# Antibody substitutions at an arginine-bearing site on a DUF4440 protein

An arginine on one strand of the target, a DUF4440 domain-containing protein, marked the place where both chains of the starting antibody Fv met its surface. Each mutant was built on the working design, the best one so far, and compared with it. Nothing was assayed: all structures and effects on binding were model predictions.

Target sequence: MEPSLDTAPGLLSVLEELRRREPIFHRPEFGTRREDFERMTTEDFWETGASGQRYSRSYVLGVLDARHGHIGEDFWQTRDFRCQEIAPDNYLLTYTLVQSNRTTRRATLWRRTPDGWKIVYHQGTIVAEGR

Starting Fv: VH: QVQLVQSGAEVKKPGSSVKVSCKASGYTFTKYSISWVRQAPGQGLEYLGIINTKYGVTNYNEKFKGRVTITADKSTSTAYMELSSLRSEDTAVYYCARDELNKVDNDDDFHVWGQGTMVTVSS VL: DVVMTQSPLSLPVTLGQPASISCRSSQSLDDSDDGRSLYWFQQRPGQSPRRLIYKVSNRASGVPDRFSGSGSGTDFTLKISRVEAEDVGVYYCMQSSGDSSTFGQGTKLEIK

In silico complex, binder last:
Amino acid sequence: MEPSLDTAPGLLSVLEELRRREPIFHRPEFGTRREDFERMTTEDFWETGASGQRYSRSYVLGVLDARHGHIGEDFWQTRDFRCQEIAPDNYLLTYTLVQSNRTTRRATLWRRTPDGWKIVYHQGTIVAEGR
Amino acid sequence: QVQLVQSGAEVKKPGSSVKVSCKASGYTFTKYSISWVRQAPGQGLEYLGIINTKYGVTNYNEKFKGRVTITADKSTSTAYMELSSLRSEDTAVYYCARDELNKVDNDDDFHVWGQGTMVTVSS
Amino acid sequence: DVVMTQSPLSLPVTLGQPASISCRSSQSLDDSDDGRSLYWFQQRPGQSPRRLIYKVSNRASGVPDRFSGSGSGTDFTLKISRVEAEDVGVYYCMQSSGDSSTFGQGTKLEIK
């Protein structure tokens, strides 16, 4: 039925580093300008939105730049974090994002690089439960 | 029959608080969020905020931040909106409305409204 | 905050003629990961608001097909193909997402 979502003890420090960066692009302490978002994404980054639409890196960067650092306060909760190492320096982070009228499951592929953490891929899925 | 029934009209003095209730029936309360909207006499609709009734996550209109509190009681299928530090310009009809818990197709959001609760703030 | 601006604010219309109400947002409402959408509501005198249109162009259940919504980006329109006496009231657009919801000022439709 439900999966066991435990993070291996050897990954708990990585989990803590990455948890602080989620939800992606909503943490102003990691930057709010286009240059910041460029540094935190790989050149081939893309994402699937919770609606199922696919967004290129350039489109996402354009949308984030147009927001000019305006992020809503305290309108979400994150829970159910699990971190897996899927290749050297590449981690799959999964979690639940709860908003006032939307609950989604999130998956982010993170890469540790000499220049810091970079997002390779992000996907949201709307939880249809509760109908 | 899906229904939202609100508490009765209130007359309040400036500086006090009001708490309006919104009782849901005819559906599973925790499967939908509840939004609150107000309308001053002769004026337009103004959004106040929302509560995710399953998890208790709220979001409020910035204009009312610090004065509005929205809560939900699962055991009674009732949402509440409390507005504090009342002023005369808070005189309005207050509505609750059913919103989607998880927006997928948006076909159920704001479809069902309460009857409205008149709150009058006067000295 | 996303500001929604309606025009006209007052709309006198002859019975049987078309009516058009404009709604403009201060930022694009094009699809994003936050579930943002555009709605139209009707409020008849003395009644609670009634949803007419959701997701820009989808008519709510029980809404006559003479009502239609359209638009994208920052510009949206509600059209009534043939105004009837029962259409008297105030019409509101609203944007709604996971982190904000904002109404326009309203457009009062009257039969002249």

Heavy- and light-chain residues carry the prefixes H: and L:, while target residues, such as that arginine, R102, have none. Numbering runs sequentially along each chain and follows no antibody scheme.

## 1. L:D34->S

L:D34, in CDR-L1, only grazed R102, and serine made it smaller and uncharged. The substitution was a predicted downgrade to binding. The mutant could not be placed reliably on the target, and so faint an original contact did little to explain the loss.

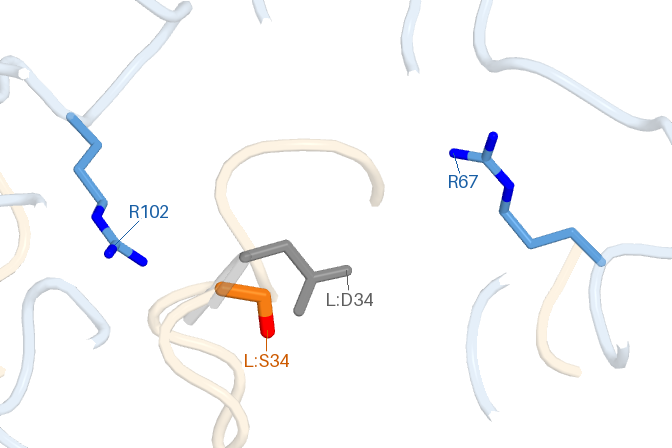
L:D34->S with R67 and R102, showing the old side chain in gray, the new one in orange and target residues in blue. In every panel, a dashed line is a polar contact in that particular model; a bond that most other predictions lack is treated as absent in the text.

## 2. L:D34->W

The same aspartate at the edge of R102 became a bulky tryptophan. The computed call was weaker binding than the working design. No dependable pose emerged. With both a small and a large replacement faring worse, the missing carboxylate seemed a likelier cause than size.

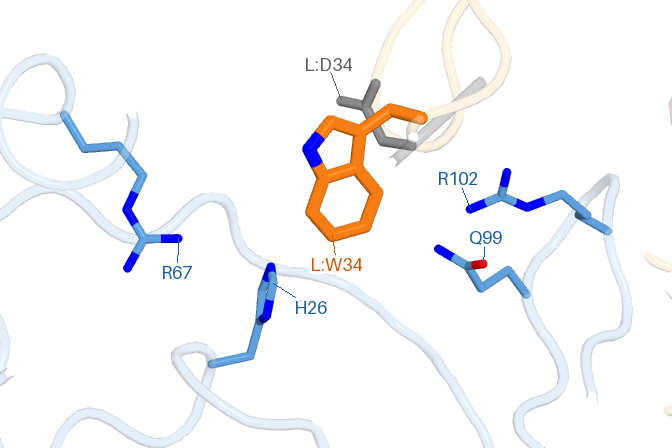
L:D34->W with target residues H26, R67, Q99 and R102.

## 3. H:V104->I

H:V104 in CDR-H3 rested against I126, and isoleucine lengthened it by one carbon. Introducing it gave no shift in predicted binding, so valine stayed. Isoleucine leaned on the same residue, suggesting that either branched hydrophobic side chain served this contact.

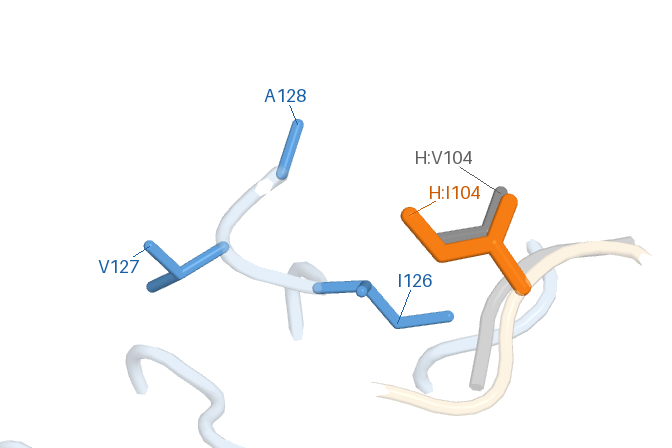
H:V104->I with target residues I126, V127 and A128.

## 4. H:E100->Q

H:E100 in CDR-H3 formed a salt bridge with R131, and glutamine kept its shape without the charge. The modeled complex suggested unchanged binding, and the substitution was not kept. Glutamine only brushed N101, and a backbone hydrogen bond between H:N52 and S100 also disappeared. The salt bridge apparently added little, as is common for ion pairs that compete with water.

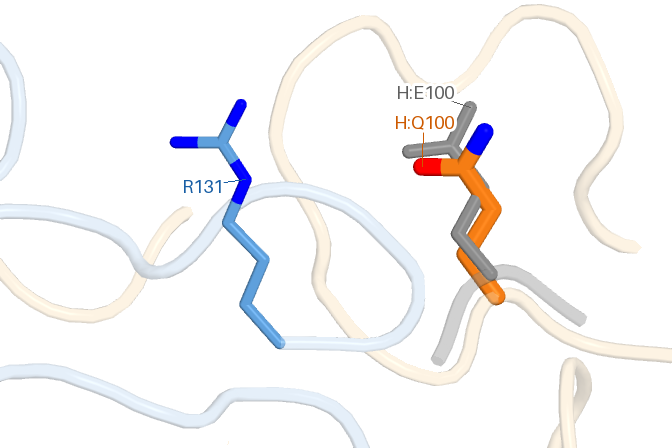
H:E100->Q with target residue R131.

## 5. L:D33->N

Asparagine replaced L:D33, which lay against G49, hydrogen-bonded to the A50 backbone and used its own backbone to bond with R102. This counted as a downgrade to predicted binding. The mutant's placement was uncertain, leaving no new contacts to read. Since the two side chains are nearly the same size, charge or hydrogen-bond acceptance probably mattered.

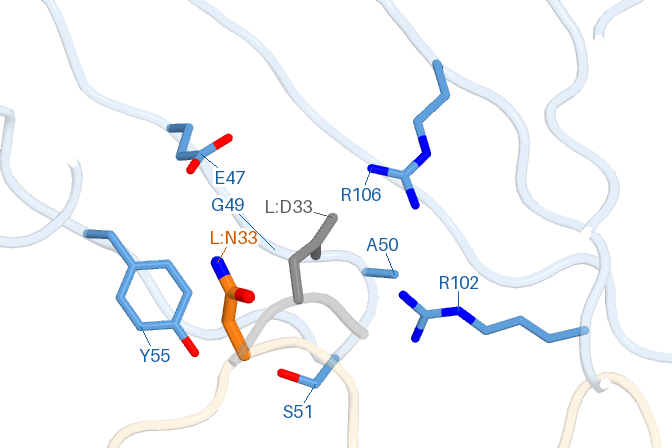
L:D33->N with target residues including G49, A50, R102 and R106.

## 6. L:D31->T

L:D31, whose backbone hydrogen-bonded to Y59 on a target helix, became threonine. Binding was predicted to weaken relative to the working design, still the starting Fv. No trustworthy complex resulted. Threonine could in principle make the same backbone bond, so the lost charge or the effect of branching on loop shape may have been responsible.

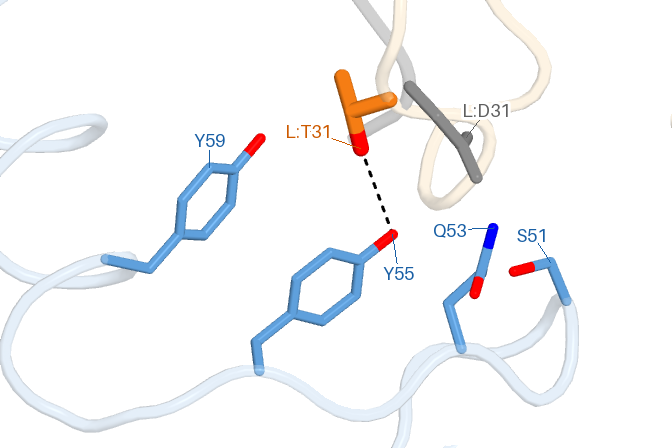
L:D31->T with target residues S51, Q53, Y55 and Y59.

## 7. H:I50->L, H:E100->A and H:N102->P

This mutant altered H:I50, which sat against S100 and N101, along with H:E100, the partner of R131, and H:N102, which hydrogen-bonded to T103 and the V127 backbone. Together the substitutions brought a decline in predicted binding and were dropped. The model settled on no reliable pose. Proline lacks asparagine's hydrogen-bonding groups and might have distorted CDR-H3, but its effect could not be separated from the others.

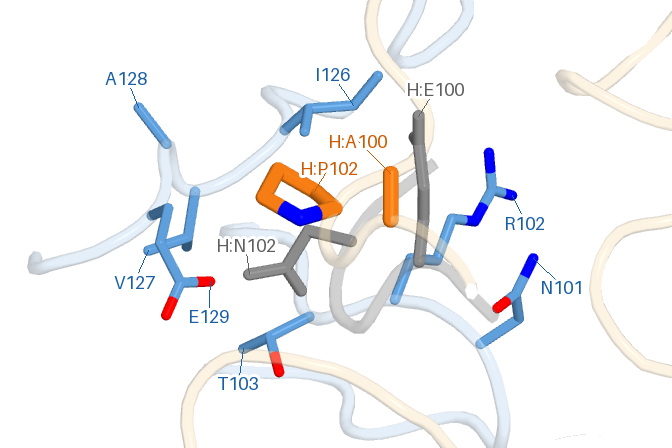
H:N102->P and H:E100->A with target residues including N101, T103 and V127.

## 8. L:D30->L

L:D30 in CDR-L1 had no consistent contact with the target and was exchanged for leucine. The modeled complex suggested far tighter binding, and this mutant became the working design.

Leucine lightly touched the helical residues Y59, V63 and R67, while its neighbor L:D31 gained a salt bridge with R67. H:K31 gained contact with E129, H:N102 traded side-chain contacts with T103 for packing on I126, and H:K103 lost its backbone bond to N101. Leucine's own contacts seemed too slight for so large a gain. Removing a charge from this very acidic loop may have helped the whole loop settle against the target.

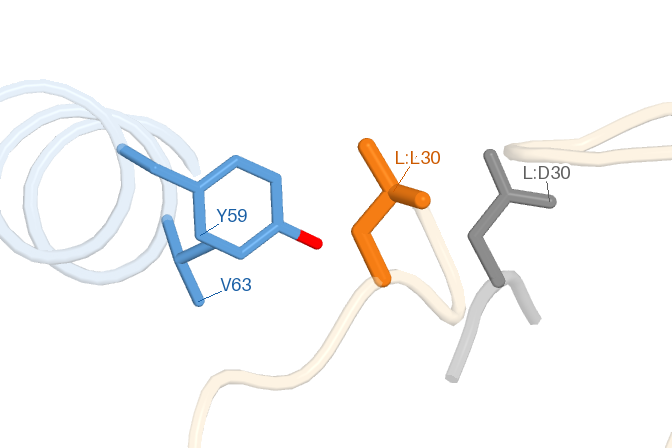
L:D30->L with target residues Y59 and V63.

## 9. L:S32->F, L:D34->V and L:R36->G

Three CDR-L1 residues changed together. In the new working design, L:S32 hydrogen-bonded to E47 and touched Y55 and V60, and L:R36 lay near the similarly charged R67. L:D34 now nestled among G49, S51, Q53 and Y55, with hydrogen bonds to Y55, the backbone of A50 through G52 and, by its own backbone, R102.

The combination was a large predicted downgrade and was set aside. It yielded no credible pose. Valine's side chain cannot accept hydrogen bonds, making L:D34->V a plausible cause, though this mutant did not isolate it.

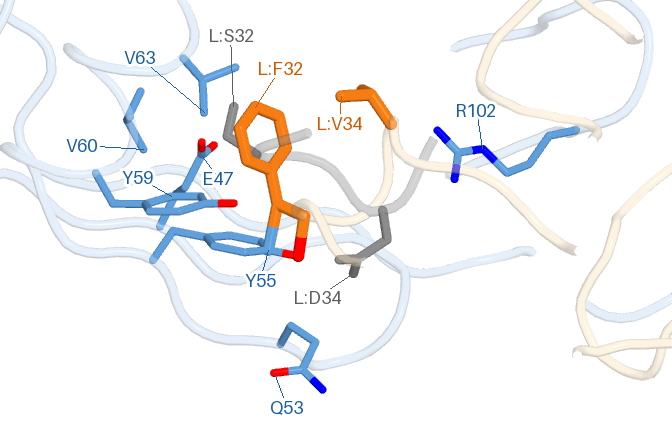
L:S32->F and L:D34->V with target residues including E47, Q53, Y55, V60 and R102.

## 10. L:S32->Y

Here L:S32 alone changed, exchanging the small side chain that met E47, Y55 and V60 for tyrosine. The computed call was improved binding, and the substitution joined L:D30->L in the working design.

The ring packed against F25, E47, V60, V63 and L64, probably covering a largely hydrophobic patch that serine was too short to fill. That apparently outweighed the costs. L:D33 came near the like charge of E47 and lost a backbone-to-backbone bond with A50, L:D34 lost its bond to G52, and H:N102 left I126.

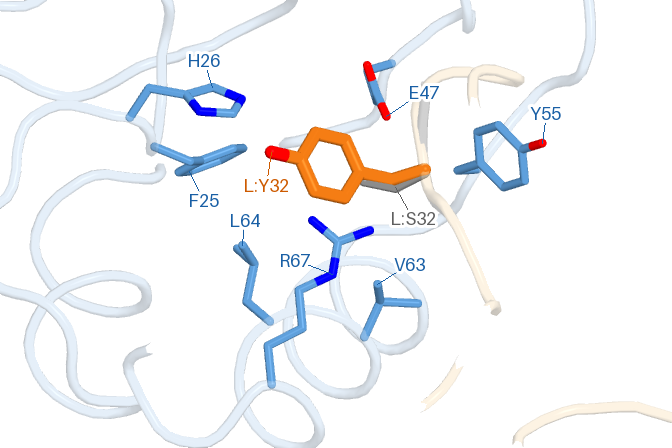
L:S32->Y with target residues including F25, E47, V63 and L64.

## 11. L:D99->S

L:D99 in CDR-L3, which skimmed the loop residues G72 and F75, became serine. This produced no shift in expected binding and was not carried forward. The serine backbone hydrogen-bonded to D74, H:V57 reached F75, and H:N59 gained contact with D74 and a bond to the F75 backbone. Why these additions brought no benefit was unclear.

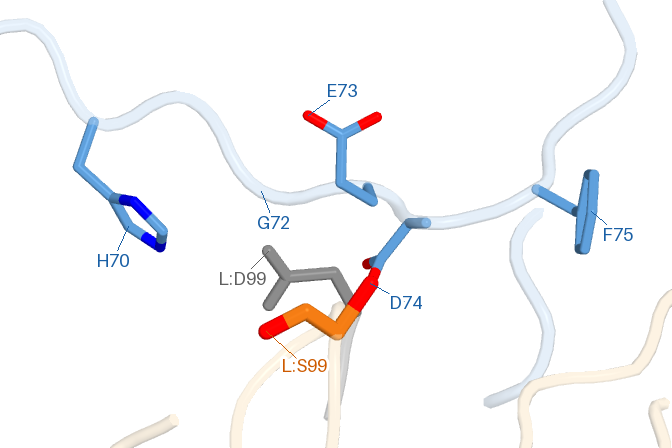
L:D99->S with target residues H70, G72, E73, D74 and F75.

## 12. L:D99->I

The same aspartate, loosely touching G72 and F75, was changed to hydrophobic isoleucine. The modeled complex indicated binding much like that of the working design, which stood. Isoleucine rested on D74, H:N59 moved its contacts from F75 to S100, and L:D34 regained its bond to G52. Taken with serine, this suggested a position tolerant of quite different chemistry.

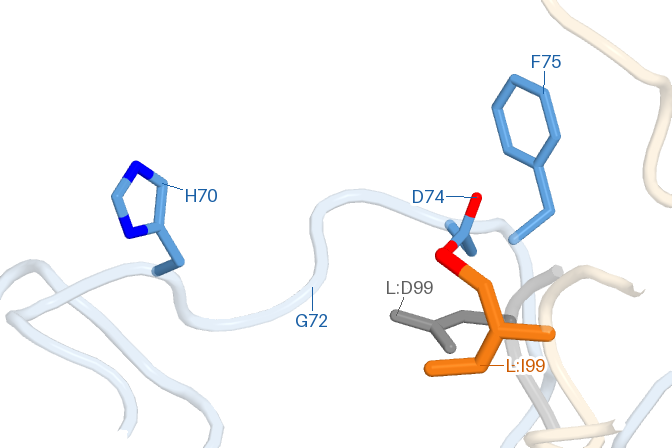
L:D99->I with target residues H70, G72, D74 and F75.

## 13. H:V57->I, L:S28->R and L:Y32->L

Before these substitutions, H:V57 in CDR-H2 lay across Q77, V98, Q99 and S100, L:S28 had no lasting target contact, and L:Y32 covered the patch around F25 and V63. The set amounted to a severe downgrade in predicted binding. The Fv's position could not be established. Leucine may have lacked the reach and flat face of tyrosine, but crowding by H:I57 or the new charge of L:R28 could also have contributed.

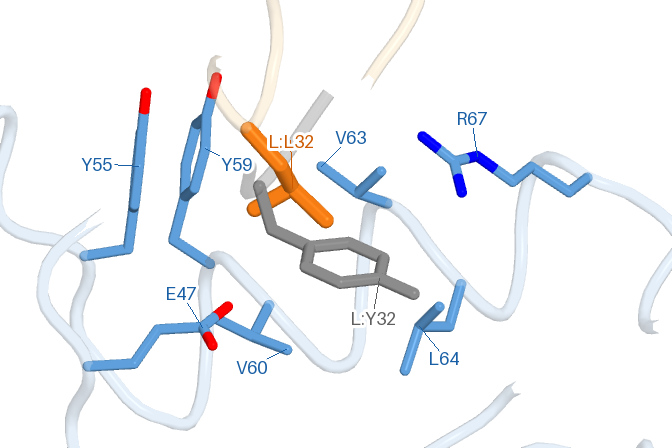
L:Y32->L with target residues including E47, V60, V63 and L64.

## 14. L:D34->K

Lysine reversed the charge of L:D34, which sat among G49, S51 and Q53 and hydrogen-bonded to Y55 and the A50 and S51 backbones. The model called binding greatly weakened relative to the working design.

Lysine kept none of those contacts and merely grazed R102. The heavy-chain contacts shifted too, with H:N52 losing bonds to S100 and T103 while H:L101 picked up R102 and E129. The pocket likely required a short, negatively charged hydrogen-bond acceptor, a reading consistent with the earlier serine, tryptophan and valine mutants.

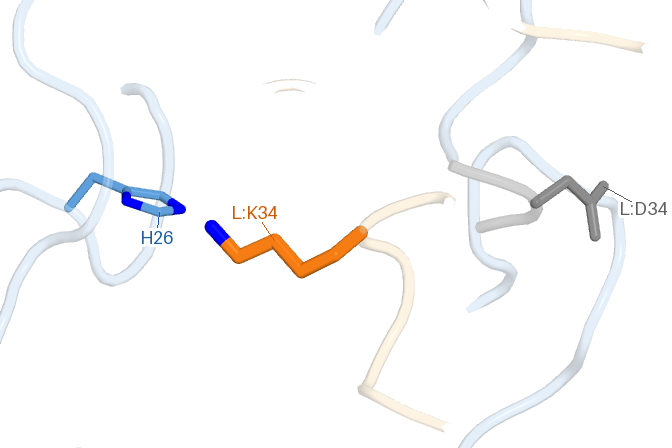
L:D34->K with target residue H26, the old binder laid onto the new pose.

## 15. H:T58->A, L:G98->P and L:D99->A

All three original residues made only glancing contacts: H:T58 in CDR-H2 with F75 and S100, L:G98 in CDR-L3 with S100 and N101, and L:D99 with G72 and F75. Introducing the substitutions gave an improvement in predicted binding, and all entered the working design.

L:P98 packed against Q99 and hydrogen-bonded through its backbone to S100, L:A99 met D74, and H:A58 remained peripheral. H:V57 gained contact with F75, and H:N59 bonded to S100 and the F75 backbone. Proline in place of flexible glycine may have steadied CDR-L3, although no single substitution could be credited.

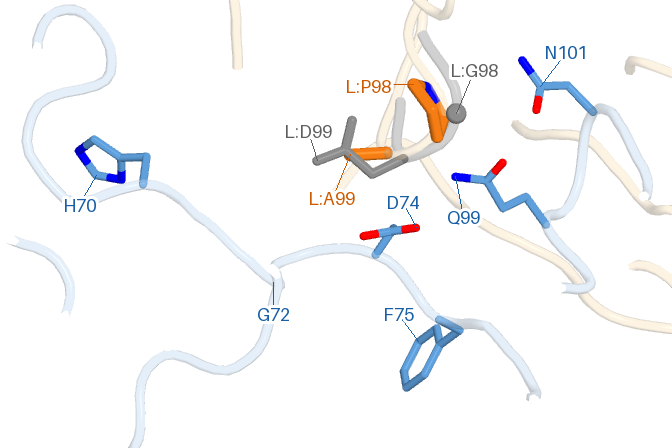
L:G98->P and L:D99->A with target residues including D74, F75, Q99 and N101.

## 16. H:A58->T

This mutant restored threonine at H:A58, which scarcely reached F75 and S100. The modeled complex suggested no change in binding, so alanine remained. Threonine made the same faint contacts, although H:N59 no longer packed against F75. The preceding gain therefore probably came from the CDR-L3 pair. The neutral results at L:D99 pointed toward the proline, but it was never tested alone.

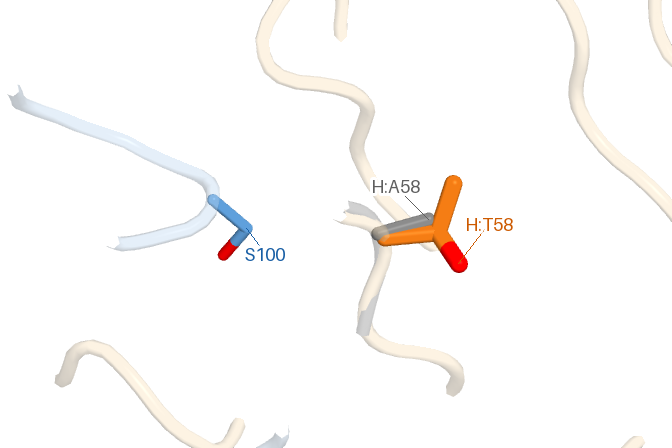
H:A58->T with target residue S100.

## 17. H:N106->D, L:Y32->S and L:D33->F

H:N106 in CDR-H3 had no regular target partner, whereas L:Y32 covered its hydrophobic patch and reached R67. L:D33, though close to E47, bonded to the A50 backbone and formed salt bridges with R102 and R106. Replacing all three was a large predicted downgrade, and the working design stood.

Neither H:D106 nor L:S32 held a steady contact, and L:F33 only brushed the two arginines. L:D34 also lost contacts with S51, G52 and Y55. Earlier single substitutions had favored both L:Y32 and L:D33, so losing the ring and the carboxylate probably both hurt, in unknown proportions.

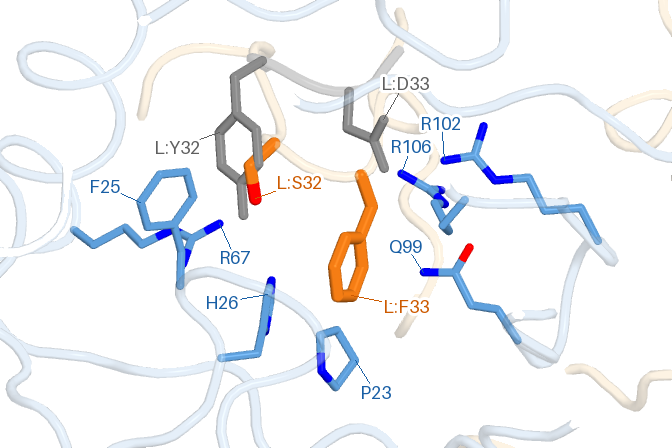
L:D33->F and L:Y32->S with target residues including F25, R67, R102 and R106.

## The final design and what the target favored

The best design overall was mutant 15, carrying L:D30->L, L:S32->Y, L:G98->P, L:D99->A and H:T58->A. It was predicted to bind far better than the start, and its interface was modeled with confidence.

Final Fv: VH: QVQLVQSGAEVKKPGSSVKVSCKASGYTFTKYSISWVRQAPGQGLEYLGIINTKYGVANYNEKFKGRVTITADKSTSTAYMELSSLRSEDTAVYYCARDELNKVDNDDDFHVWGQGTMVTVSS VL: DVVMTQSPLSLPVTLGQPASISCRSSQSLLDYDDGRSLYWFQQRPGQSPRRLIYKVSNRASGVPDRFSGSGSGTDFTLKISRVEAEDVGVYYCMQSSPASSTFGQGTKLEIK

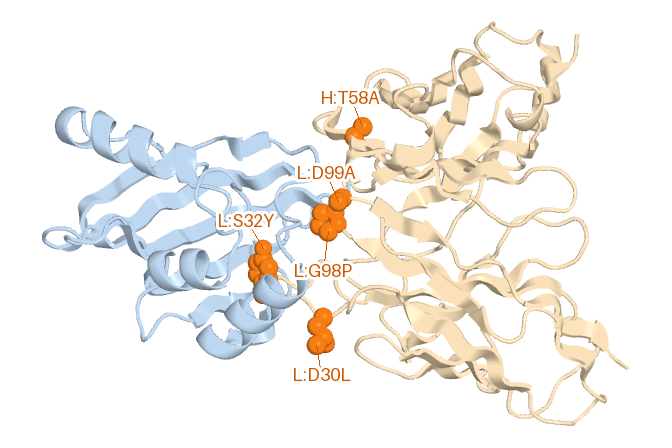
The whole final complex, with the target in pale blue, the binder in pale orange and side chains that differ from the start as orange spheres.

The predictions favored a CDR-L1 that combined hydrophobic side chains with precisely placed acids. Toward the helix, they preferred leucine to aspartate at L:30, and a tyrosine at L:32 to cover F25, V60, V63 and L64. Short carboxylates suited the polar sites, with L:D31 beside R67, L:D33 paired with R102 and R106, and L:D34 bonded to Y55 and the backbone of A50 through G52.

Around Q99 and S100, the predictions favored L:P98 together with L:A99. CDR-H2 supplied packing there through H:I50, H:Y55 and H:V57 and hydrogen bonds through H:N52 and H:N59, though none of these was varied alone. H:58, H:100, H:104 and L:99 tolerated the single substitutions tried. By these predictions, the changes to avoid were removing the carboxylate at L:31, L:33 or L:34, probably shrinking the ring at L:32, and especially placing a positive side chain at L:34.